Target, a bacterial oligoketide cyclase (the sequence may be one domain of it): MKTIKRQIEINRPQEEVFDLTQDYAKRLDWDSYLAKAYLLGNANEADIGVDSFCQNRYGSVMISRYISFNRPHVAAVTMIKGPFILKRFSGAWNVKEIDKQRSKLTFTYHFELKGGVIGRLLLPIASHFFSSDMNKRLFAIKRHLESNIKRPF
Starting binder, a nanobody of 121 residues: EVQLVESGGGLVQPGGSLRLSCAASGSISNVIMKAWYRQAPGKGRELVAGISRSGYTNYADSVKGRFTISRDNAKNTLYLQMNSLRPEDTAVYYCAFDIVNEETFRLESYWGQGTLVTVSS

Here is the predicted structure of the unmutated complex.
């Protein structure tokens, strides 16, 4: 089991940061890795036990289930169906208030690859790819939230 | 530990109805999802209907509008009302409860023994 954490400071209130990370109607506005993202069933909002569908630009699909949800602090999902190479995958968003106008956003992956010895050889490559992807997503969230402040009109 | 016992299966003609029940006993705290799955002969187990802790429901496309999942939290019982039954609904139906292990971020699924539903003339 491998754990990767990345974090970024965002100059926005905690609730705004958390709500953007969990708003599937806006997910494609900032997450350029994904081509499709939506909640399954009759759910209009994320909550414990709700499933989500994500598909990246290359056609790869992941279905995840919310296992933790406590607005505006934490949301976590675990993979119930996904890429063949992944044995297990979980993702978590944590938001801590620095002050009323600033937040620390932490993005965490927990994952395990299939394939025994081959999986161990691929683990450093997969870890590098996930780390880079996580950093890009964190920066995209920051730019999205802060761009509206930095454009005086 | 959670123990699940299904009941209500049987033989029914096409167009008929059945109501499945799943009685739960033991420790049921931290259950995030309750679901019915089914497995037809020679096929994999598939989700039929699920209900989240907050009451959101999810149905397989093949059963939407015909099946209704519901629960009675006071009786620790999960239900599946199956209407307009078709021969392709023939399967063993399983009740499943998902509990989160917060230390490992893993789902621990508890399953009933299954109840057979046969839809035939």
């Amino acid at each position: 089991m491998k754990t990767i954490k990345r974090q970024i400071e965002i100059n926005r209130p905690q609730e705004e940061v958390f709500d953007l990370t969990q708003d599937y109607a806006k997910r494609l506005d900032w997450d350029s890795y994904l081509a499709k993202a939506y909640l399954l069933g009759n759910a209009n909002e994320a909550d414990i036990g709700v499933d989500s569908f994500c598909q990246n630009r290359y056609g790869s699909v992941m279905i995840s289930r919310y296992i933790s949800f406590n607005r505006p602090h934490v949301a976590a999902v675990t993979m119930i169906k996904g890429p063949f190479i992944l044995k297990r995958f979980s993702g978590a968003w944590n938001v801590k208030e620095i002050d009323k106008q600033r937040s620390k956003l932490t993005f965490t992956y927990h994952f395990e690859l299939k394939g025994g010895v081959i999986g161990r050889l691929l683990l450093p490559i997969a870890s590098h790819f996930f780390s880079s992807d996580m950093n890009k997503r964190l920066f995209a969230i920051k730019r999205h939230l802060e761009s509206n402040i930095k454009r005086p009109f | 530990e959670v123990q699940l016992v299904e009941s209500g299966g049987g033989l029914v003609q096409p167009g008929g109805s059945l109501r499945l029940s799943c009685a739960a006993s033991g420790s049921i705290s931290n259950v995030i999802m309750k679901a019915w799955y089914r497995q037809a002969p020679g096929k994999g187990r598939e989700l039929v209907a699920g209900i989240s802790r907050s009451g959101y429901t999810n149905y397989a496309d093949s059963v939407k509008g015909r099946f209704t999942i519901s629960r009675d939290n006071a009786k620790n019982t999960l239900y599946l009302q199956m209407n307009s039954l078709r021969p392709e609904d023939t399967a063993v139906y399983y009740c499943a409860f998902d509990i989160v292990n917060e230390e490992t971020f893993r789902l621990e699924s508890y399953w009933g023994q299954g109840t057979l539903v046969t839809v035939s003339s």

Both chains are numbered sequentially from their first residue. Structures and outcomes alike are computed, not measured: each change in binding reflects how a structure prediction model rates that variant's interface.

The site combines strands and loops of the target. The strand residues are G49, V50, D51, R65, Y66, I67, T78, I80, R88, F89, S90, H110, F111 and E112. The loop residues are M1, L40, G41, N42, A43, E45, D47 and I48. The surface is therefore mixed: greasy patches around I48, I67 and F89, acidic positions at E45, D47 and D51, and basic ones at R65 and R88. The binder meets it with its three variable loops, CDR1, CDR2 and CDR3. The starting binder has no reliably predicted pose, so its contacts cannot be read at the outset. It serves as the first running best.

## Trial 1

The mutations are S to T at position 52, in CDR2, and D to G at position 98, in CDR3. The first adds a methyl group to a small polar residue; the second removes an acidic side chain. What S52 and D98 touch beforehand is unknown, as the starting pose is unreliable.

After S to T at position 52 and D to G at position 98, the binder is predicted to hold on to the target more loosely than the running best does. The variant's pose is no more reliable than the old one, so the contacts do not explain the drop, and the two mutations cannot be separated. The starting binder remains the running best.

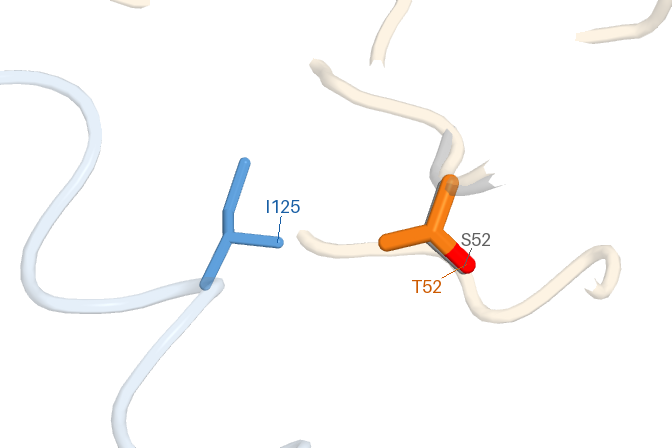
S to T at position 52, with the old binder laid onto the new pose; the old side chain is gray, the new one orange and the target's I125 blue. Throughout, dashed lines are the polar contacts of just the one model drawn; the discussion ignores those that don't recur across predictions.

## Trial 2

The mutations are S to K at position 54, in CDR2, and R to Y at position 106, in CDR3. One brings in a long basic side chain; the other trades a basic side chain for an aromatic one. The earlier contacts of both residues are again unknown.

The predicted outcome of S to K at position 54 and R to Y at position 106 for engagement of the target is a large improvement. The pose can now be read. K54 packs against the target's D47 and forms a salt bridge with it, while Y106 packs against M1, R88 and F89. Opposite charges probably favor the first contact and aromatic surface the second, though the share owed to each mutation is unresolved. Both are carried forward.

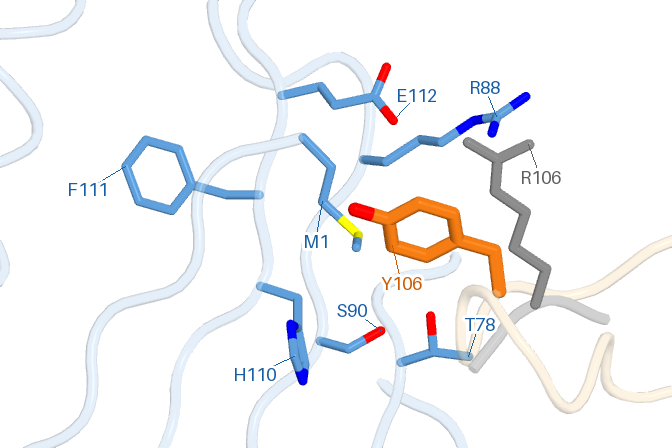
R to Y at position 106, with the target's M1, T78, R88, S90, H110, F111 and E112 drawn.

## Trial 3

The mutation is M to E at position 33, in CDR1. In the running best, M33 packs against G49 and R65 on the target's strands. Glutamate is similar in length but carries a negative charge.

The M to E variant at position 33 is predicted to bind the target far worse. Its pose is no longer reliable, leaving no new contacts to read. A negative charge might be expected to pair with R65, but the prediction does not bear this out; the acidic D51 nearby may make the spot unfavorable. M33 stays.

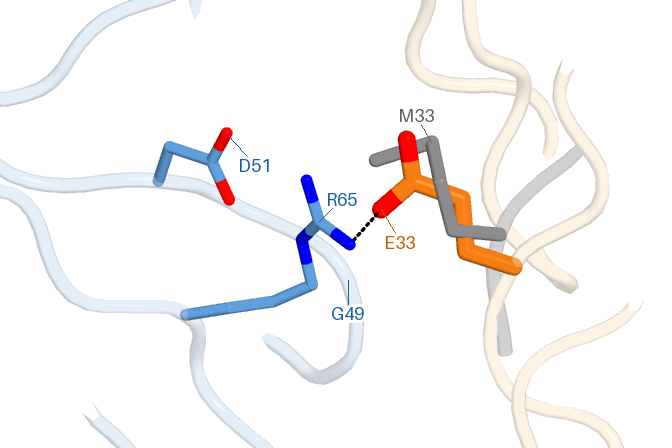
M to E at position 33, with the target's G49, D51 and R65 drawn.

## Trial 4

The mutation is N to Q at position 58, in CDR2. In the running best, the N58 side chain hydrogen-bonds to the backbone of the target's G41 and packs against that residue. Glutamine keeps the amide and is one carbon longer.

In silico, the affinity of the N to Q variant at position 58 improves plainly over the running best. Q58 leaves G41 and instead hydrogen-bonds to D51 and packs against it. Elsewhere, the binder's R53 gains packing on I48, and Y56 gains a hydrogen bond to E45. The extra length probably helps the amide reach D51. Q58 is carried forward.

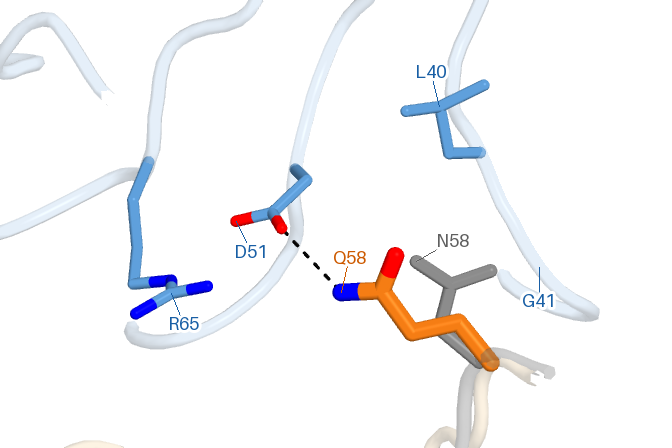
N to Q at position 58, with the target's L40, G41, D51 and R65 drawn.

## Trial 5

The mutations are M to Y at position 33, in CDR1, and Y to F at position 106, in CDR3. In the running best, M33 packs against the target's R65, and Y106 against M1 and R88. The first mutation introduces an aromatic ring; the second keeps the ring and removes a hydroxyl.

After M to Y at position 33 and Y to F at position 106, the binder is predicted to hold on to the target more tightly than the running best does, by a plain margin. Y33 packs against G49 and R65, and F106 against M1, R88, F89, S90 and H110. The binder's L107 exchanges packing on R65 for packing on I67, and the backbone of F105 loses a hydrogen bond to T78. Broader aromatic packing is a likely reason, but neither mutation can be credited alone. Both are carried forward.

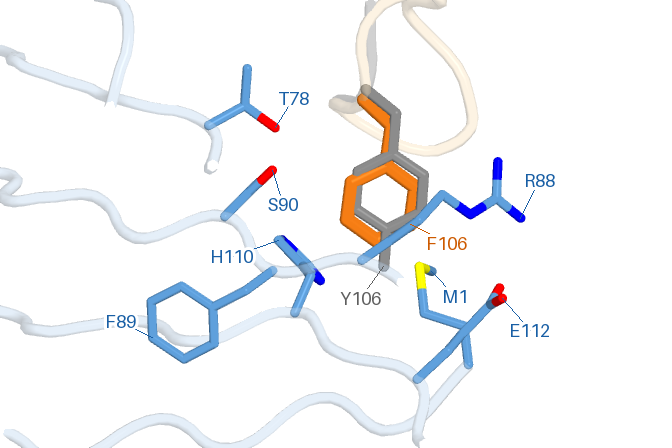
Y to F at position 106, with the target's M1, T78, R88, F89, S90, H110 and E112 drawn.

## Trial 6

The mutations are Y to E at position 33, in CDR1, and D to Y at position 98, in CDR3. In the running best, Y33 packs against the target's G49 and R65, and D98 forms a salt bridge with R65. Together they move the acidic group from one loop to the other.

The predicted outcome of Y to E at position 33 and D to Y at position 98 for engagement of the target is a large loss. No dependable pose remains, so the replacement contacts are unknown. The loss of the D98 charge opposite R65 may contribute, as may the acid at position 33, but the pair does not show how much each matters. The running best is unchanged.

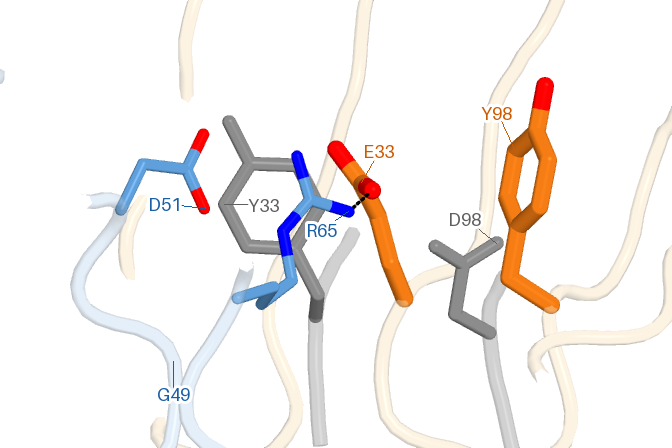
Y to E at position 33 and D to Y at position 98, with the target's G49, D51 and R65 drawn.

## Trial 7

The mutation is I to V at position 32, in CDR1. In the running best, I32 packs against the target's I48, R65 and I67. Valine is also greasy but one carbon smaller.

The I to V variant at position 32 is predicted to bind the target about as well as the running best. V32 keeps only the packing on I48. In CDR2, R53 gains a backbone-to-backbone hydrogen bond with I48, and Y56 gains packing on N42 and a hydrogen bond to N44. These gains may offset the smaller side chain's lost packing. I32 stays.

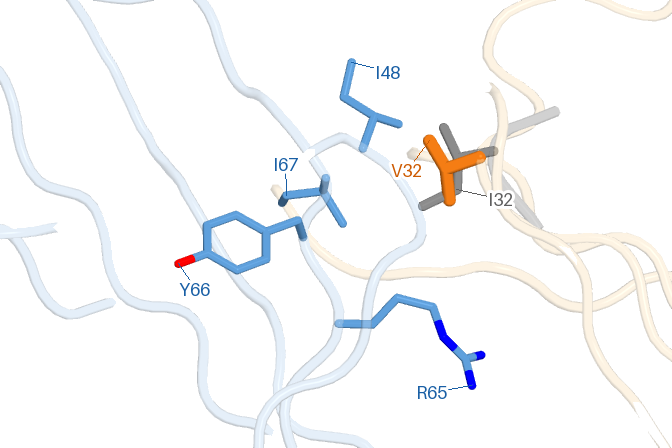
I to V at position 32, with the target's I48, R65, Y66 and I67 drawn.

## Trial 8

The mutation is E to R at position 102, in CDR3. It reverses the side chain's charge, but E102 has no lasting contact with the target in the running best.

In silico, the affinity of the E to R variant at position 102 is on par with the running best. R102 makes no lasting contact either, and the one recorded change is that the binder's I32 stops packing on R65. A side chain away from the interface probably has little influence, whatever its charge. E102 stays.

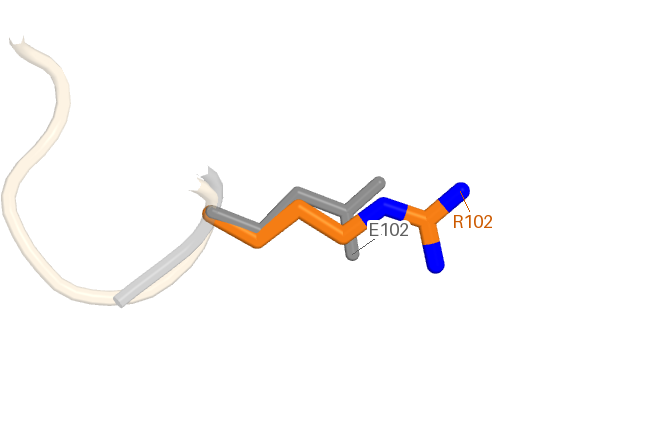
E to R at position 102, where no target residue is close enough to be drawn.

## Trial 9

The mutations are R to K at position 53 and Y to A at position 56, both in CDR2. In the running best, R53 packs against the target's I48. Y56 packs against A43 and V50 and hydrogen-bonds to E45.

After R to K at position 53 and Y to A at position 56, the binder is predicted to hold on to the target about as tightly as the running best does. Yet the contacts thin out: K53 has only slight contact with I48, and A56 only slight contact with N42, A43 and V50. The tyrosine's hydrogen bond is gone. The contacts do not explain why so little changes. R53 and Y56 stay.

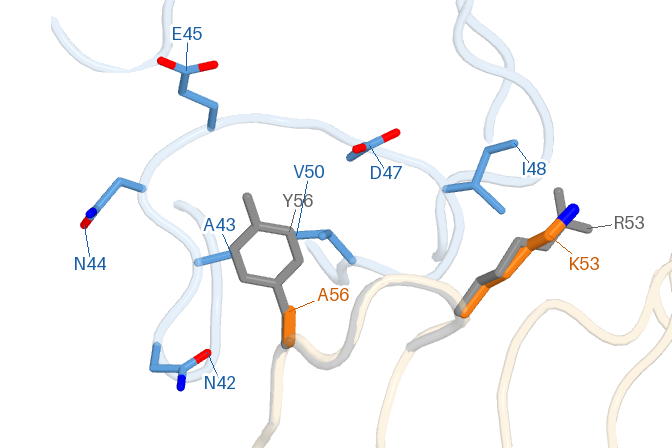
R to K at position 53 and Y to A at position 56, with the target's N42, A43, N44, E45, D47, I48 and V50 drawn.

## Trial 10

The mutation is F to Y at position 105, in CDR3, which adds a hydroxyl to the ring. In the running best, F105 packs against the target's H110, and its backbone hydrogen-bonds to S90.

The predicted outcome of F to Y at position 105 for engagement of the target is no real change. Y105 keeps both contacts, while the binder's I32 loses its packing on R65. The shared aromatic ring probably accounts for the similarity. F105 stays.

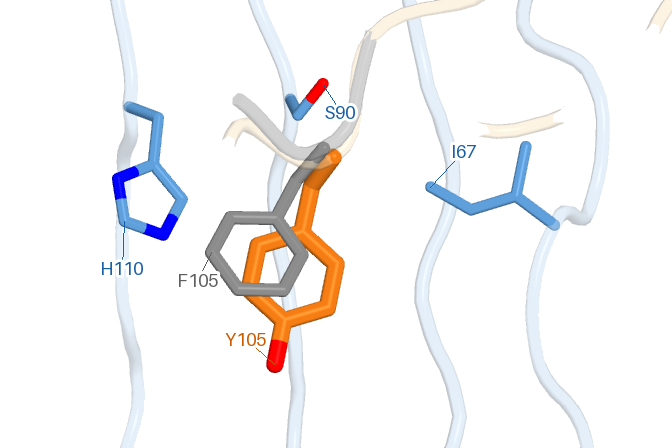
F to Y at position 105, with the target's I67, S90 and H110 drawn.

## Trial 11

The mutation is S to N at position 52, in CDR2. In the running best, S52 packs against the target's G49. Asparagine is larger and still polar and uncharged.

The S to N variant at position 52 is predicted to bind the target about the same. N52 keeps the packing on G49 and adds a side-chain hydrogen bond to the backbone of I48. That extra bond brings no clear predicted gain, and the contacts do not say why. S52 stays.

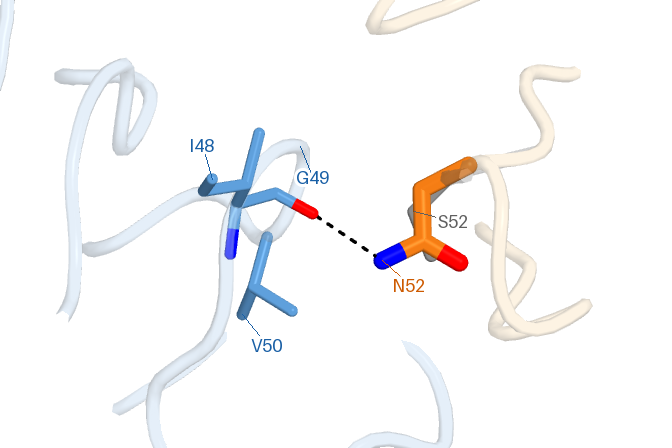
S to N at position 52, with the target's I48, G49 and V50 drawn.

## Trial 12

The mutations are Y to D at position 33, in CDR1, and E to L at position 103, in CDR3. In the running best, Y33 packs against the target's G49 and R65, while E103 makes only marginal contact with M1.

In silico, the affinity of the variant with Y to D at position 33 and E to L at position 103 declines sharply relative to the running best. The pose is too uncertain to yield contacts. Aspartate supplies a charge but no aromatic surface, which may be the larger problem, although the change at position 103 is not tested separately. Y33 and E103 stay.

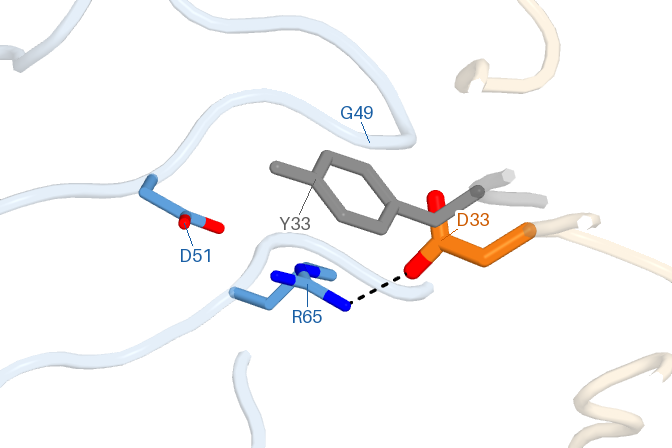
Y to D at position 33, with the target's G49, D51 and R65 drawn.

## Trial 13

The mutations are S to A at position 52 and Y to R at position 56, both in CDR2. In the running best, S52 packs against the target's G49. Y56 packs against A43 and V50 and hydrogen-bonds to E45.

After S to A at position 52 and Y to R at position 56, the binder is predicted to hold on to the target far more loosely than the running best does. No trustworthy pose results. Losing the tyrosine's contacts is unlikely to be the whole cause, since alanine at position 56 is tolerated in trial 9. The arginine's bulk and charge may be at fault, but the alanine at position 52 cannot be excluded. S52 and Y56 stay.

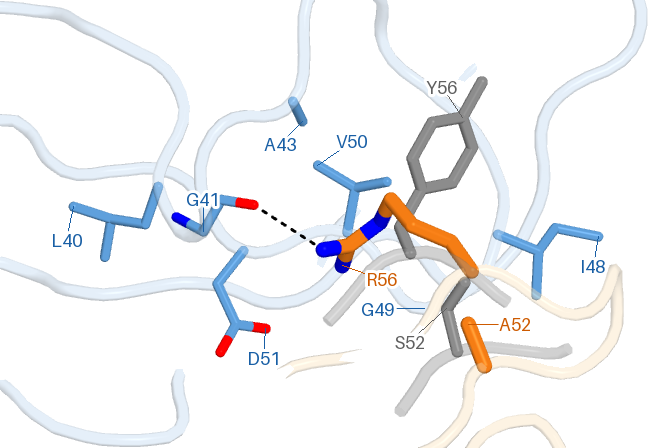
S to A at position 52 and Y to R at position 56, with the target's L40, G41, A43, I48, G49, V50 and D51 drawn.

## Trial 14

The mutation is F to L at position 105, in CDR3. In the running best, F105 packs against the target's H110 and its backbone hydrogen-bonds to S90. Leucine is greasy but has no ring.

The predicted outcome of F to L at position 105 for engagement of the target is again no real change. L105 keeps both contacts and adds packing on I67. Greasy surface seems sufficient here, with or without an aromatic ring. F105 stays.

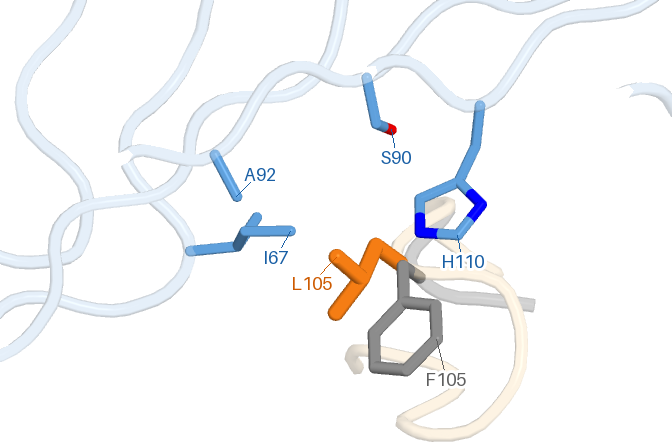
F to L at position 105, with the target's I67, S90, A92 and H110 drawn.

## Trial 15

The mutation is K to E at position 54, in CDR2. In the running best, K54 packs against the target's D47 and forms a salt bridge with it. Glutamate reverses the charge.

The K to E variant at position 54 is predicted to bind the target worse, by a plain margin. E54 has only faint contact with D47, and the salt bridge is lost. Two negative charges facing each other probably repel. K54 stays.

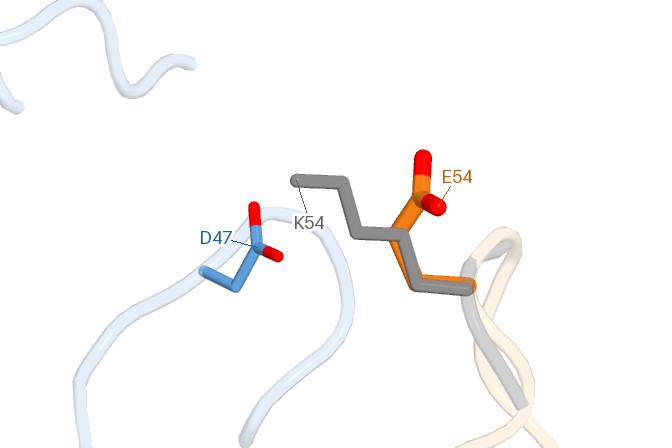
K to E at position 54, with the target's D47 drawn.

## Trial 16

The mutation is L to I at position 107, in CDR3. In the running best, L107 packs against the target's I67 and T78. Isoleucine has the same size and a different branching.

In silico, the affinity of the L to I variant at position 107 is on par with the running best. I107 keeps both contacts and adds packing on R65. Equal size and greasiness probably make the two interchangeable. L107 stays.

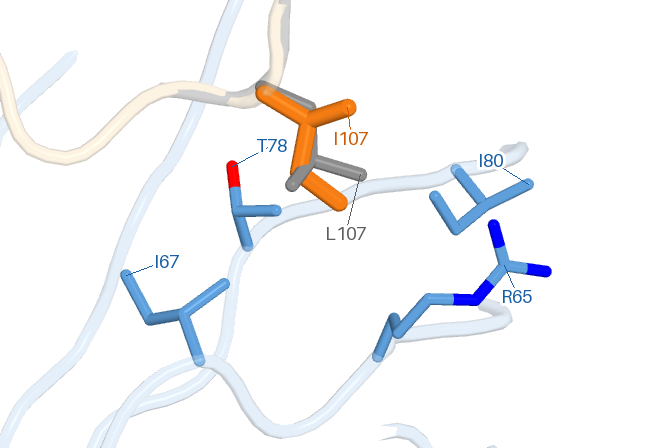
L to I at position 107, with the target's R65, I67, T78 and I80 drawn.

## Trial 17

The mutations are S to K at position 52 and T to R at position 57, both in CDR2. In the running best, S52 packs against the target's G49, and T57 hydrogen-bonds to N42 through both its backbone and its side chain.

After S to K at position 52 and T to R at position 57, the binder is predicted to hold on to the target far more loosely than the running best does. The model offers no dependable pose. Two long, charged side chains may be too bulky for positions held by small ones, but the trial does not separate them. S52 and T57 stay.

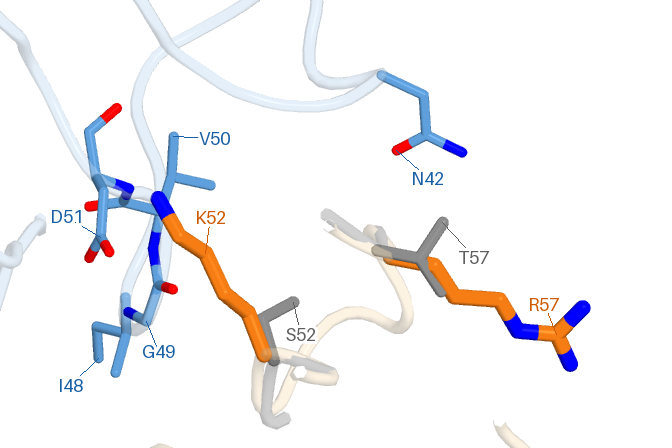
S to K at position 52 and T to R at position 57, with the variant laid onto the earlier design's pose and the target's N42, I48, G49, V50 and D51 drawn.

## Overall best

The overall best is the binder from trial 5. It differs from the starting binder by Y33, K54, Q58 and F106, and its predicted binding is far better.

Overall best binder: EVQLVESGGGLVQPGGSLRLSCAASGSISNVIYKAWYRQAPGKGRELVAGISRKGYTQYADSVKGRFTISRDNAKNTLYLQMNSLRPEDTAVYYCAFDIVNEETFFLESYWGQGTLVTVSS

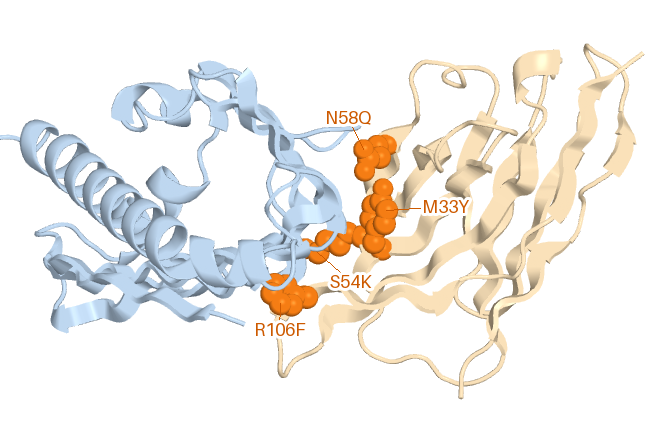
The whole final complex, with the target in pale blue, the binder in pale orange and the side chains that differ from the start as orange spheres.

## What this target wants from a binder

The predictions favor a binder that matches the target's charges and covers its greasy patches. The clearest charge lesson is at position 54, where lysine faces D47 and glutamate is worse. An acid at position 98 suits R65 in the model, and both variants lacking it fall behind, though each carries a second mutation.

Position 33 favors a large, uncharged side chain over G49 and R65. Methionine serves, and tyrosine appears in the best design. Acids are to be avoided: glutamate fails on its own in trial 3, and both later acidic variants also fare far worse.

At position 58, glutamine is favored over asparagine, with D51 as its partner. Position 106 appears to want an aromatic side chain near M1, R88 and F89, although its mutations never come alone. Positions 32, 105 and 107 carry greasy contacts and tolerate similar side chains, so small swaps there promise little.

In CDR2, position 52 accepts serine or asparagine. Its threonine, alanine and lysine variants all decline, but always alongside another mutation. Arginine at positions 56 and 57 is best treated with caution for the same reason, and the small threonine at 57 is worth keeping for its hydrogen bonds to N42. Position 102 lies outside the interface and offers little to gain.